# Antibody mutations against a carrier domain-containing protein

The target is a carrier domain-containing protein, or one domain of it: MTKQELEAVLAEALRRIAPDVDVAEIDGDGDLRQEFDIDSIDFLNLITALGKRFSLPIPEEDYPRLRSFAAIVDYLGEKVV

The starting antibody Fv, numbered sequentially along each chain: VH: QVQLQESGPGLVKPSETLSLTCTVSGFDMEFIGWHWVRQAPGKGLEWLGVIFENGLITYNTPFTSRLTISVDTSKNQFSLKLSSVTAADTAVYYCAREVPLQGPHWGQGTLVTVSS VL: EIVLTQSPDFQSVTPKEKVTITCRASQSLSSWLVWYQQKPDQSPKLLIKHGSKLQSGIPSRFSGSGSGTDFTLTINSLEAEDAATYYCQQIYSEPLTFGQGTKLEIK

Here is the predicted structure of the unmutated complex.
Amino acid sequence: MTKQELEAVLAEALRRIAPDVDVAEIDGDGDLRQEFDIDSIDFLNLITALGKRFSLPIPEEDYPRLRSFAAIVDYLGEKVV
Amino acid sequence: QVQLQESGPGLVKPSETLSLTCTVSGFDMEFIGWHWVRQAPGKGLEWLGVIFENGLITYNTPFTSRLTISVDTSKNQFSLKLSSVTAADTAVYYCAREVPLQGPHWGQGTLVTVSS
Amino acid sequence: EIVLTQSPDFQSVTPKEKVTITCRASQSLSSWLVWYQQKPDQSPKLLIKHGSKLQSGIPSRFSGSGSGTDFTLTINSLEAEDAATYYCQQIYSEPLTFGQGTKLEIK
């Protein structure tokens, strides 16, 4: 799965959690929770959805790596390629 | 241990359809995507296309009119059909399965020769 | 489509020497490039992912470096079993493309 495909999957998952998100205006290096006021429950739902989408266990110890859009894409690329 | 096995006829006549199946043996494992890659004798690797777990299919541009990729998840089978073949389609054909945390698993490859 | 150009095409090398293979991309890939090893009559084997990360089970004499358009595979202290053809592959965008290959032979 390519970088561009992973970006599209993440953007779709993010829109389902935060419907007001304008995907074209996402700050790739910005903290997602601050950028979109995503609470801890919404963040966990996002990570759970990504884990199910890729049949990928995402342990809680990895959650600090998953703060920005770009960081999540890189994480997924590392795990699924 | 999961093993991939390509199967199909080794000889195909020009203008006919090349048809291959890749079968997974061992544990039924979840996958991210299934790829077909080929390699003409003495040449490099050429990516043909992919089908993802969610059903999305993408073909390499030169093959969009001739290539069909499909999956039957109930049989753990991944299939390729390439129509209107010529001698240029003679190659070893590989299937490769993207698996979480393990990287891609490649089949052993199968030689298909296109000849009269 | 993204073109990958490897250099050299072929190299004959003495055991225990250091070998460097380059891959140049026609556009920036960031770090979305992998390296494969292929021995005669075998399927490709993943060596390096994400530009520089060593795949599990691969000897530490293999390393990858670079980002953007210029990537390098390095083999420190070459061993006879490393005789193979090496390919870079970009996983930045579809269609996925490979370099033309670099064949290493051992003297």

All structures and binding effects here are computed, not measured, and may be mistaken.

## Heavy loops and light CDR-L3

What happens when heavy F52Y and heavy L101E are made together?

Prediction: The pair is computed to be favorable and becomes the running best. Heavy Y52 still rests against target M1 but no longer against E5. Heavy E101 keeps the leucine's contact with target L56 and its backbone hydrogen bond to K79, while giving up packing against P57 and K79. These losses do not explain the gain.

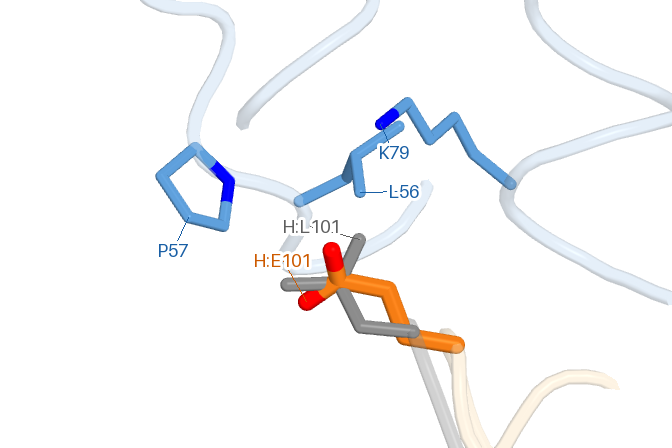
Heavy L101E, with the old side chain gray, the new one orange, and target L56, P57 and K79 blue. Dashes in these pictures mark polar contacts in a single prediction; only those that persist from model to model count as bonds in the text.

How does light E94L, a charge traded for a hydrocarbon, fare?

Prediction: It is expected to enhance affinity greatly and is carried forward. The glutamate only grazed target T2, and in the starting design it lay near the like-charged target E5. Leucine packs against both, and heavy Y52 gains a hydrogen bond to target E5. Replacing an ill-placed charge with a close-fitting nonpolar group is the likely benefit.

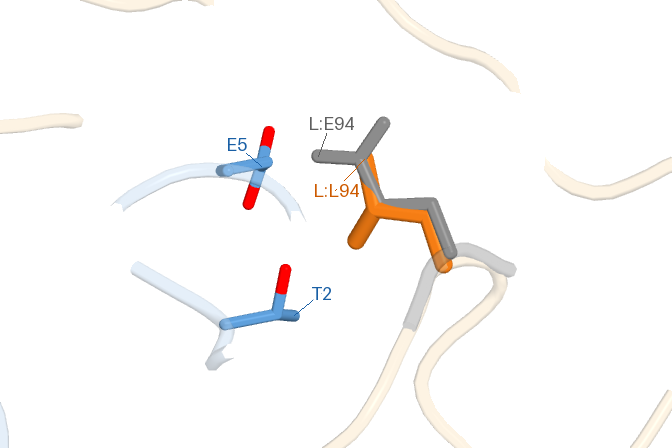
Light E94L beside target T2 and E5.

What if heavy E101L restores the leucine, alongside light L96I?

Prediction: Binding is computed to be about the same, so the running best stands. Heavy L101 regains its packing against target P57 and K79, while either residue at light 96 merely brushes target T2. The backbone bond to target K79 persists, and may matter more than the side chain.

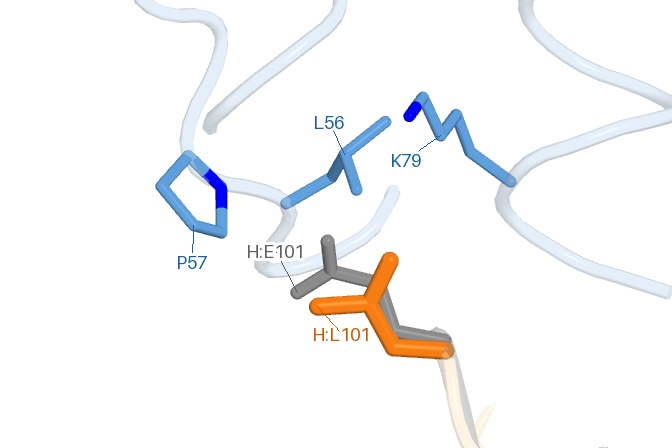
Heavy E101L with target L56, P57 and K79.

## The target's last helix and neighboring loops

What do light H50R and light S93H do?

Prediction: This candidate is predicted to diminish binding and is set aside. In CDR-L2, light H50 lay against target E78. Arginine instead reaches target D74, forming a salt bridge and a hydrogen bond to its backbone. Light H93 touches target Q4 as serine did. A salt bridge may not repay the cost of stripping water from its charges, though either mutation could be responsible.

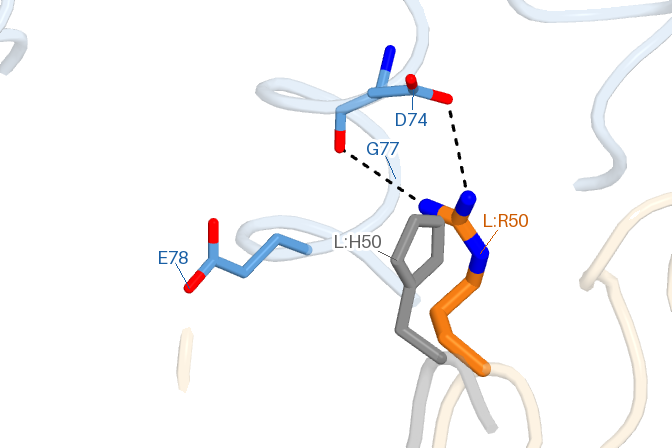
Light H50R near target D74, G77 and E78.

Does heavy P100V, in CDR-H3, make a difference?

Prediction: It is predicted to be harmless, with no gain, and is not kept. Proline skimmed target F54, S55 and K79. Valine settles against target L56, and heavy E101 gains a salt bridge to target K79. The added contacts bring no computed advantage.

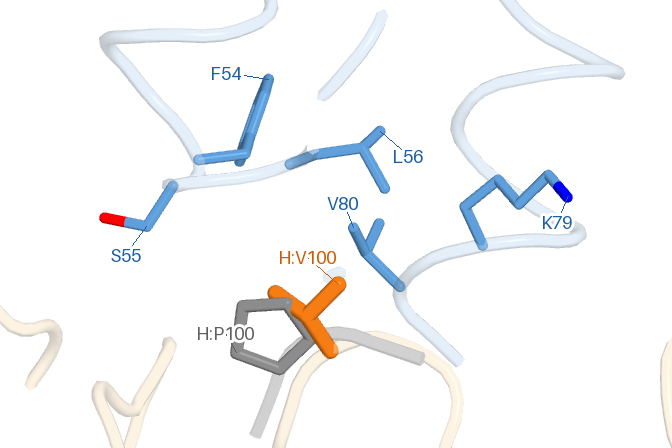
Heavy P100V among target F54, S55, L56, K79 and V80.

What about heavy E53D combined with light I91H?

Prediction: Together they are predicted to boost binding, and both join the running best. The shorter heavy D53 preserves the salt bridge to target R53. Light H91 keeps the backbone bond to target K3 and adds packing against V81, the target's last residue. Heavy P104 now also meets V81, and light H50 hydrogen-bonds to target D74. A snugger fit around the target's tail is a plausible cause, but neither mutation is tested alone.

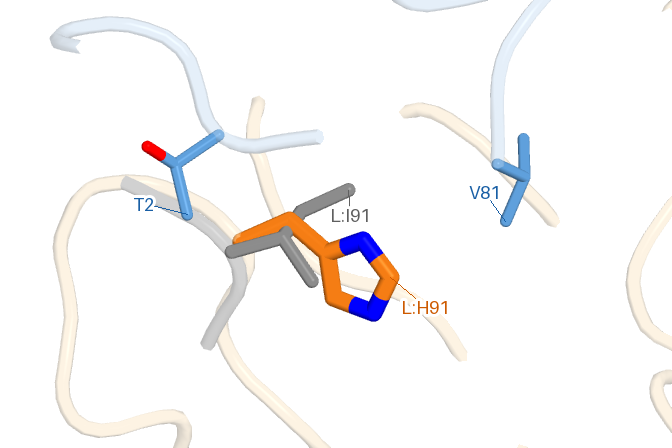
Light I91H with target T2 and V81.

How does that tail respond to heavy P104E and light H91T?

Prediction: The combination is computed to be strongly unfavorable, leaving the running best unchanged. Both positions lose their packing against target V81, as does heavy E98. Light T91 retains the backbone bond to target K3, but heavy E104 finds no lasting partner. A new hydrogen bond from light K49 to the V81 backbone seems a poor substitute for enclosing the valine.

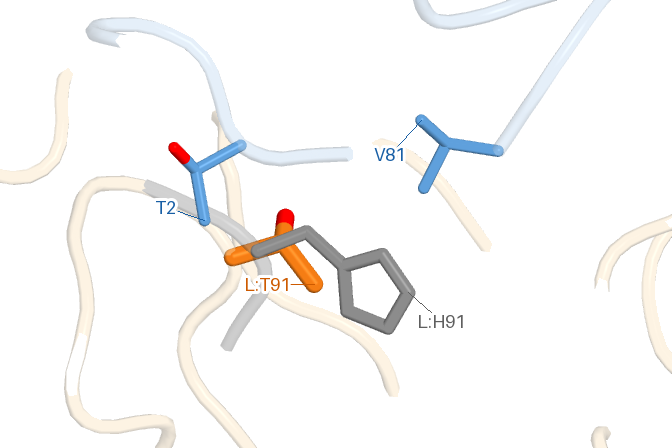
Light H91T with target T2 and V81.

## CDR-L1, CDR-H1 and CDR-H2

What follows from adding a negative charge with light S30D?

Prediction: Expected affinity hardly moves, and serine stays. It had no stable contact, whereas aspartate forms a salt bridge with target K3. Water may compete well enough for these charges to cancel the benefit.

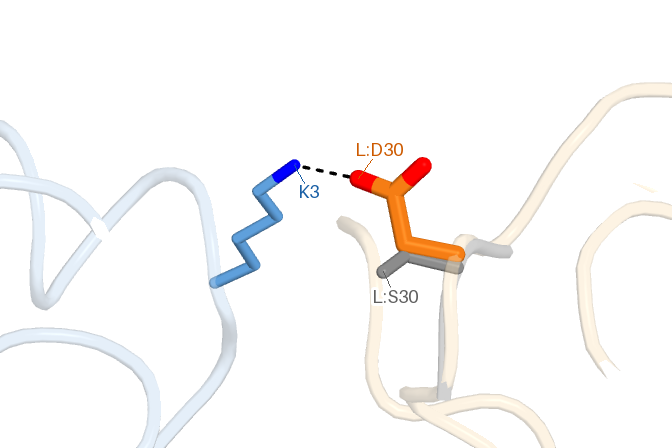
Light S30D next to target K3.

Suppose heavy D53W arrives with light L96N: what then?

Prediction: The pair is computed to be neutral and is not adopted. Tryptophan exchanges the salt bridge to target R53 for packing across M1, V9, R53 and F54. Light N96, like leucine, scarcely reaches target T2. Nonpolar contact may compensate for the lost charge pair.

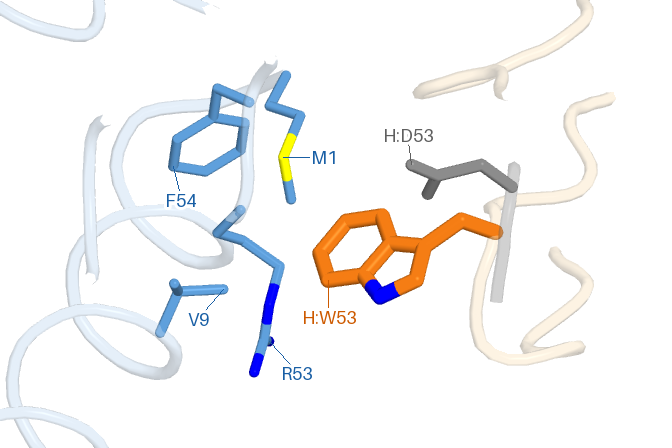
Heavy D53W with target M1, V9, R53 and F54.

What is the effect of light W32A on its own?

Prediction: It is expected to reduce affinity sharply and is dropped. The tryptophan spans both ends of the target's sequence, lying against T2, K3, L6, V73 and G77 and hydrogen-bonding to D74. With alanine, the complex cannot be modelled reliably, so its contacts are unknown. A methyl group presumably cannot fill the space the ring leaves.

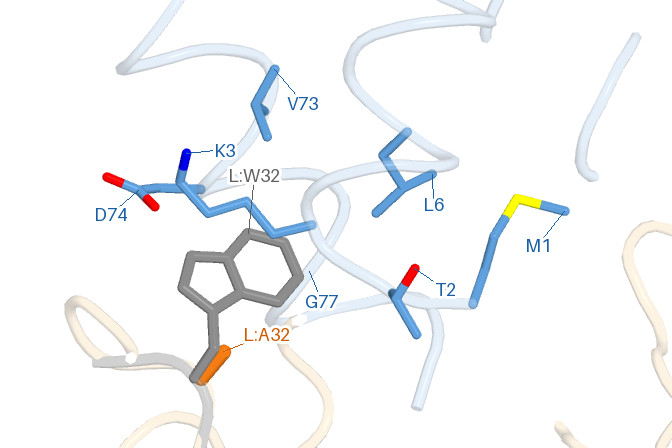
Light W32A, laid onto the earlier design's pose, with target M1, T2, K3, L6, V73, D74 and G77.

And if heavy I32W accompanies light W32E?

Prediction: This candidate is predicted to be very harmful and is also dropped. Light E32 retains only target K3 from the tryptophan's partners. Heavy W32 makes no stable contact where isoleucine lay against target F54 and V80, and heavy E98 and P104 lose their packing against target V81. Losing the light-chain ring could be explanation enough, so the heavy mutation's share is uncertain.

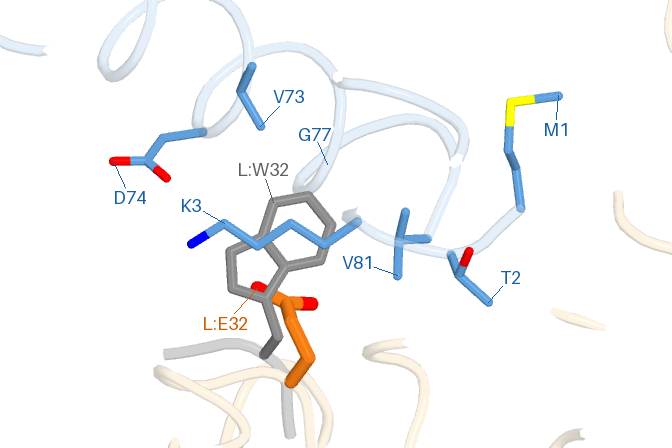
Light W32E among target M1, T2, K3, V73, D74, G77 and V81.

## Around the target's two termini

Where do heavy I57K and heavy E98T lead?

Prediction: Computed binding stays roughly level, and neither is kept. Heavy position 57 has no steady partner before or after. Heavy E98 hydrogen-bonded to the backbone of target M1, whereas threonine bonds to that of V81 and packs against V80 as well as V81. One polar anchor appears to replace another.

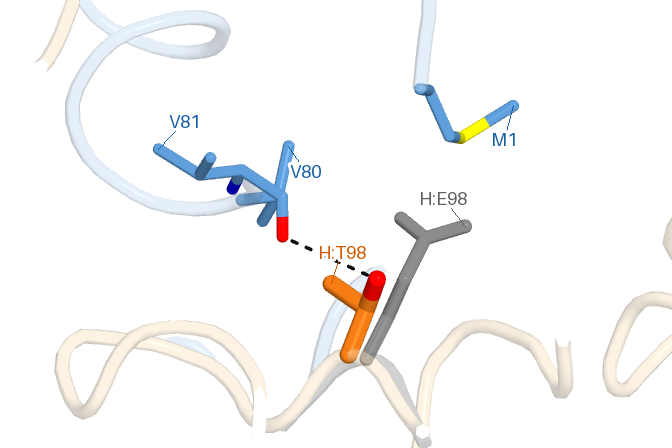
Heavy E98T with target M1, V80 and V81.

What do the aromatic rings of heavy E98Y and heavy P104Y bring?

Prediction: They are predicted to diminish binding severely, so the running best holds. Heavy Y98 trades target M1 and V81 for packing against V80 and a bond to the K79 backbone. Heavy Y104 only grazes target M1 and V81, and heavy E101 loses both target L56 and its backbone bond to K79. The rings may be too bulky for CDR-H3 to sit as before.

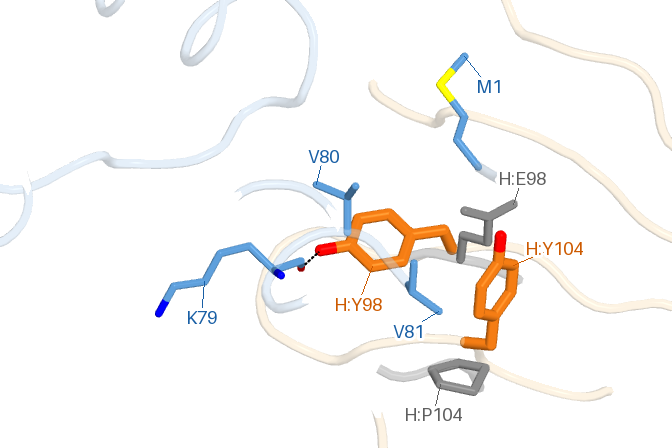
Heavy E98Y and P104Y around target M1, K79, V80 and V81.

What does removing a hydroxyl through light Y92F do?

Prediction: The mutation is predicted to be harmless, though not helpful, and is left out. Phenylalanine loses packing against target Q4 but still leans on K3 and keeps the backbone bonds to both. Those bonds need no hydroxyl, which probably explains the tolerance.

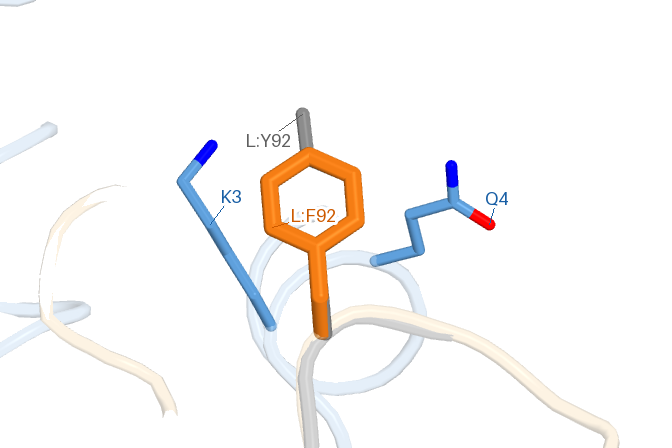
Light Y92F beside target K3 and Q4.

How do heavy Y52R and light S93L compare with the running best?

Prediction: Affinity is expected to be similar, and nothing is carried forward. Arginine stays against target M1 and replaces the hydrogen bond to E5 with a salt bridge. Light L93 touches target Q4 as serine did. Either polar link to target E5 seems adequate.

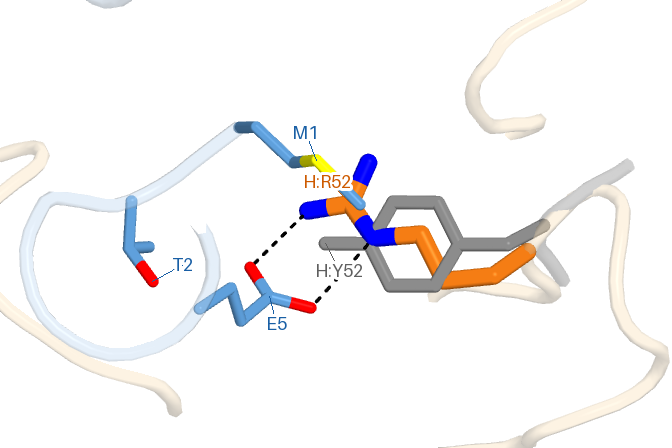
Heavy Y52R with target M1, T2 and E5.

## CDR-H3 along target L56 and K79

What comes of pairing heavy E98N with heavy E101L?

Prediction: No appreciable change is computed, so the running best remains. Asparagine moves the hydrogen bond from the backbone of target M1 to that of V81. Leucine adds packing against target P57 and K79 and preserves the K79 backbone bond, while heavy I32 loses target V80 and light H91 loses target V81. The gains and losses may cancel.

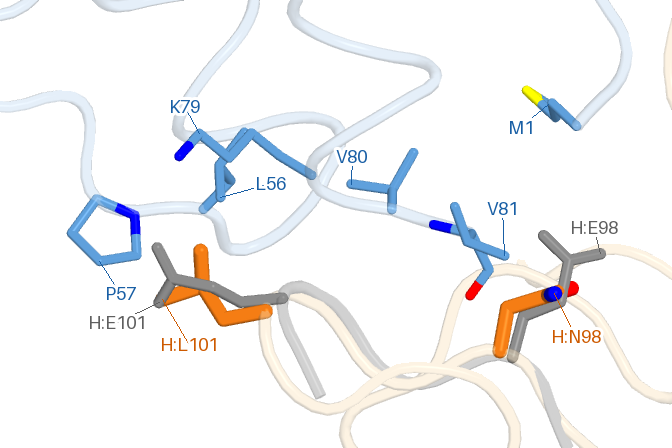
Heavy E101L and E98N with target M1, L56, P57, K79, V80 and V81.

And what if heavy E101L is paired with heavy P100G?

Prediction: This pairing is computed to be unfavorable and is not taken up. Proline rested against target S55, while glycine only skims F54, K79 and V80. Heavy L101 touches target L56 and P57 but lacks the K79 backbone bond, and light H50 loses target D74. Because the earlier candidates with heavy E101L hold level, a loop loosened by glycine is the likelier cause, though it is not tested alone.

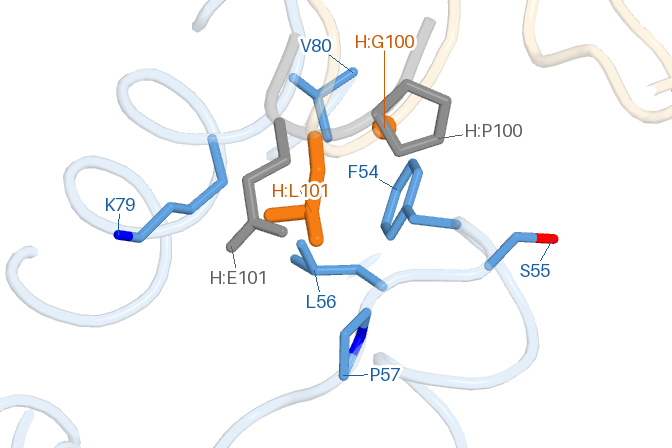
Heavy E101L and P100G with target F54, S55, L56, P57, K79 and V80.

## The whole interface

The overall best carries heavy F52Y, E53D and L101E with light I91H and E94L. Its interface is modelled with confidence, and it is predicted to bind far better than the start.

Its sequence: VH: QVQLQESGPGLVKPSETLSLTCTVSGFDMEFIGWHWVRQAPGKGLEWLGVIYDNGLITYNTPFTSRLTISVDTSKNQFSLKLSSVTAADTAVYYCAREVPEQGPHWGQGTLVTVSS VL: EIVLTQSPDFQSVTPKEKVTITCRASQSLSSWLVWYQQKPDQSPKLLIKHGSKLQSGIPSRFSGSGSGTDFTLTINSLEAEDAATYYCQQHYSLPLTFGQGTKLEIK

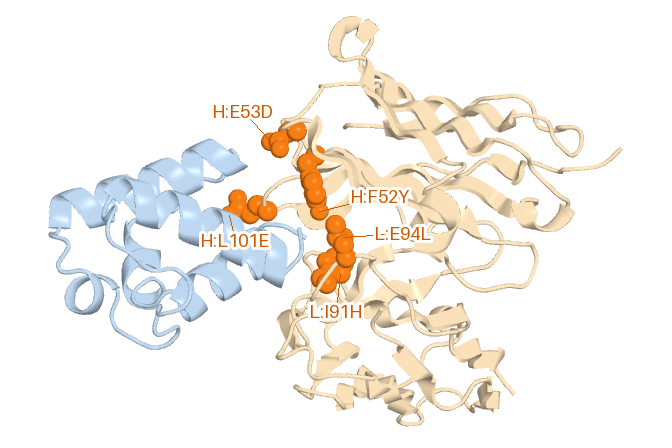
The final complex, with the target pale blue, the binder pale orange, and side chains that differ from the start as orange spheres.

What, then, does this target want? The predictions favor tryptophan at light 32, bridging the target's first and last helices, and nonpolar leucine over glutamate at light 94, beside target E5. They favor close packing around target V81, supplied by light H91 and heavy P104, with a modestly sized hydrogen-bonding residue at heavy 98. Backbone bonds from light 91 and 92 to the target's K3 and Q4 stretch, and from heavy 101 to target K79, persist in every favored design.

There is latitude at heavy 52, where tyrosine or arginine engages target E5, and at heavy 53, where an acid or tryptophan meets target R53. The predictions argue against replacing the light-chain tryptophan, uncovering target V81, crowding heavy 98 and 104 with aromatic rings and, more tentatively, placing glycine at heavy 100. An extra salt bridge, by itself, earns no predicted gain.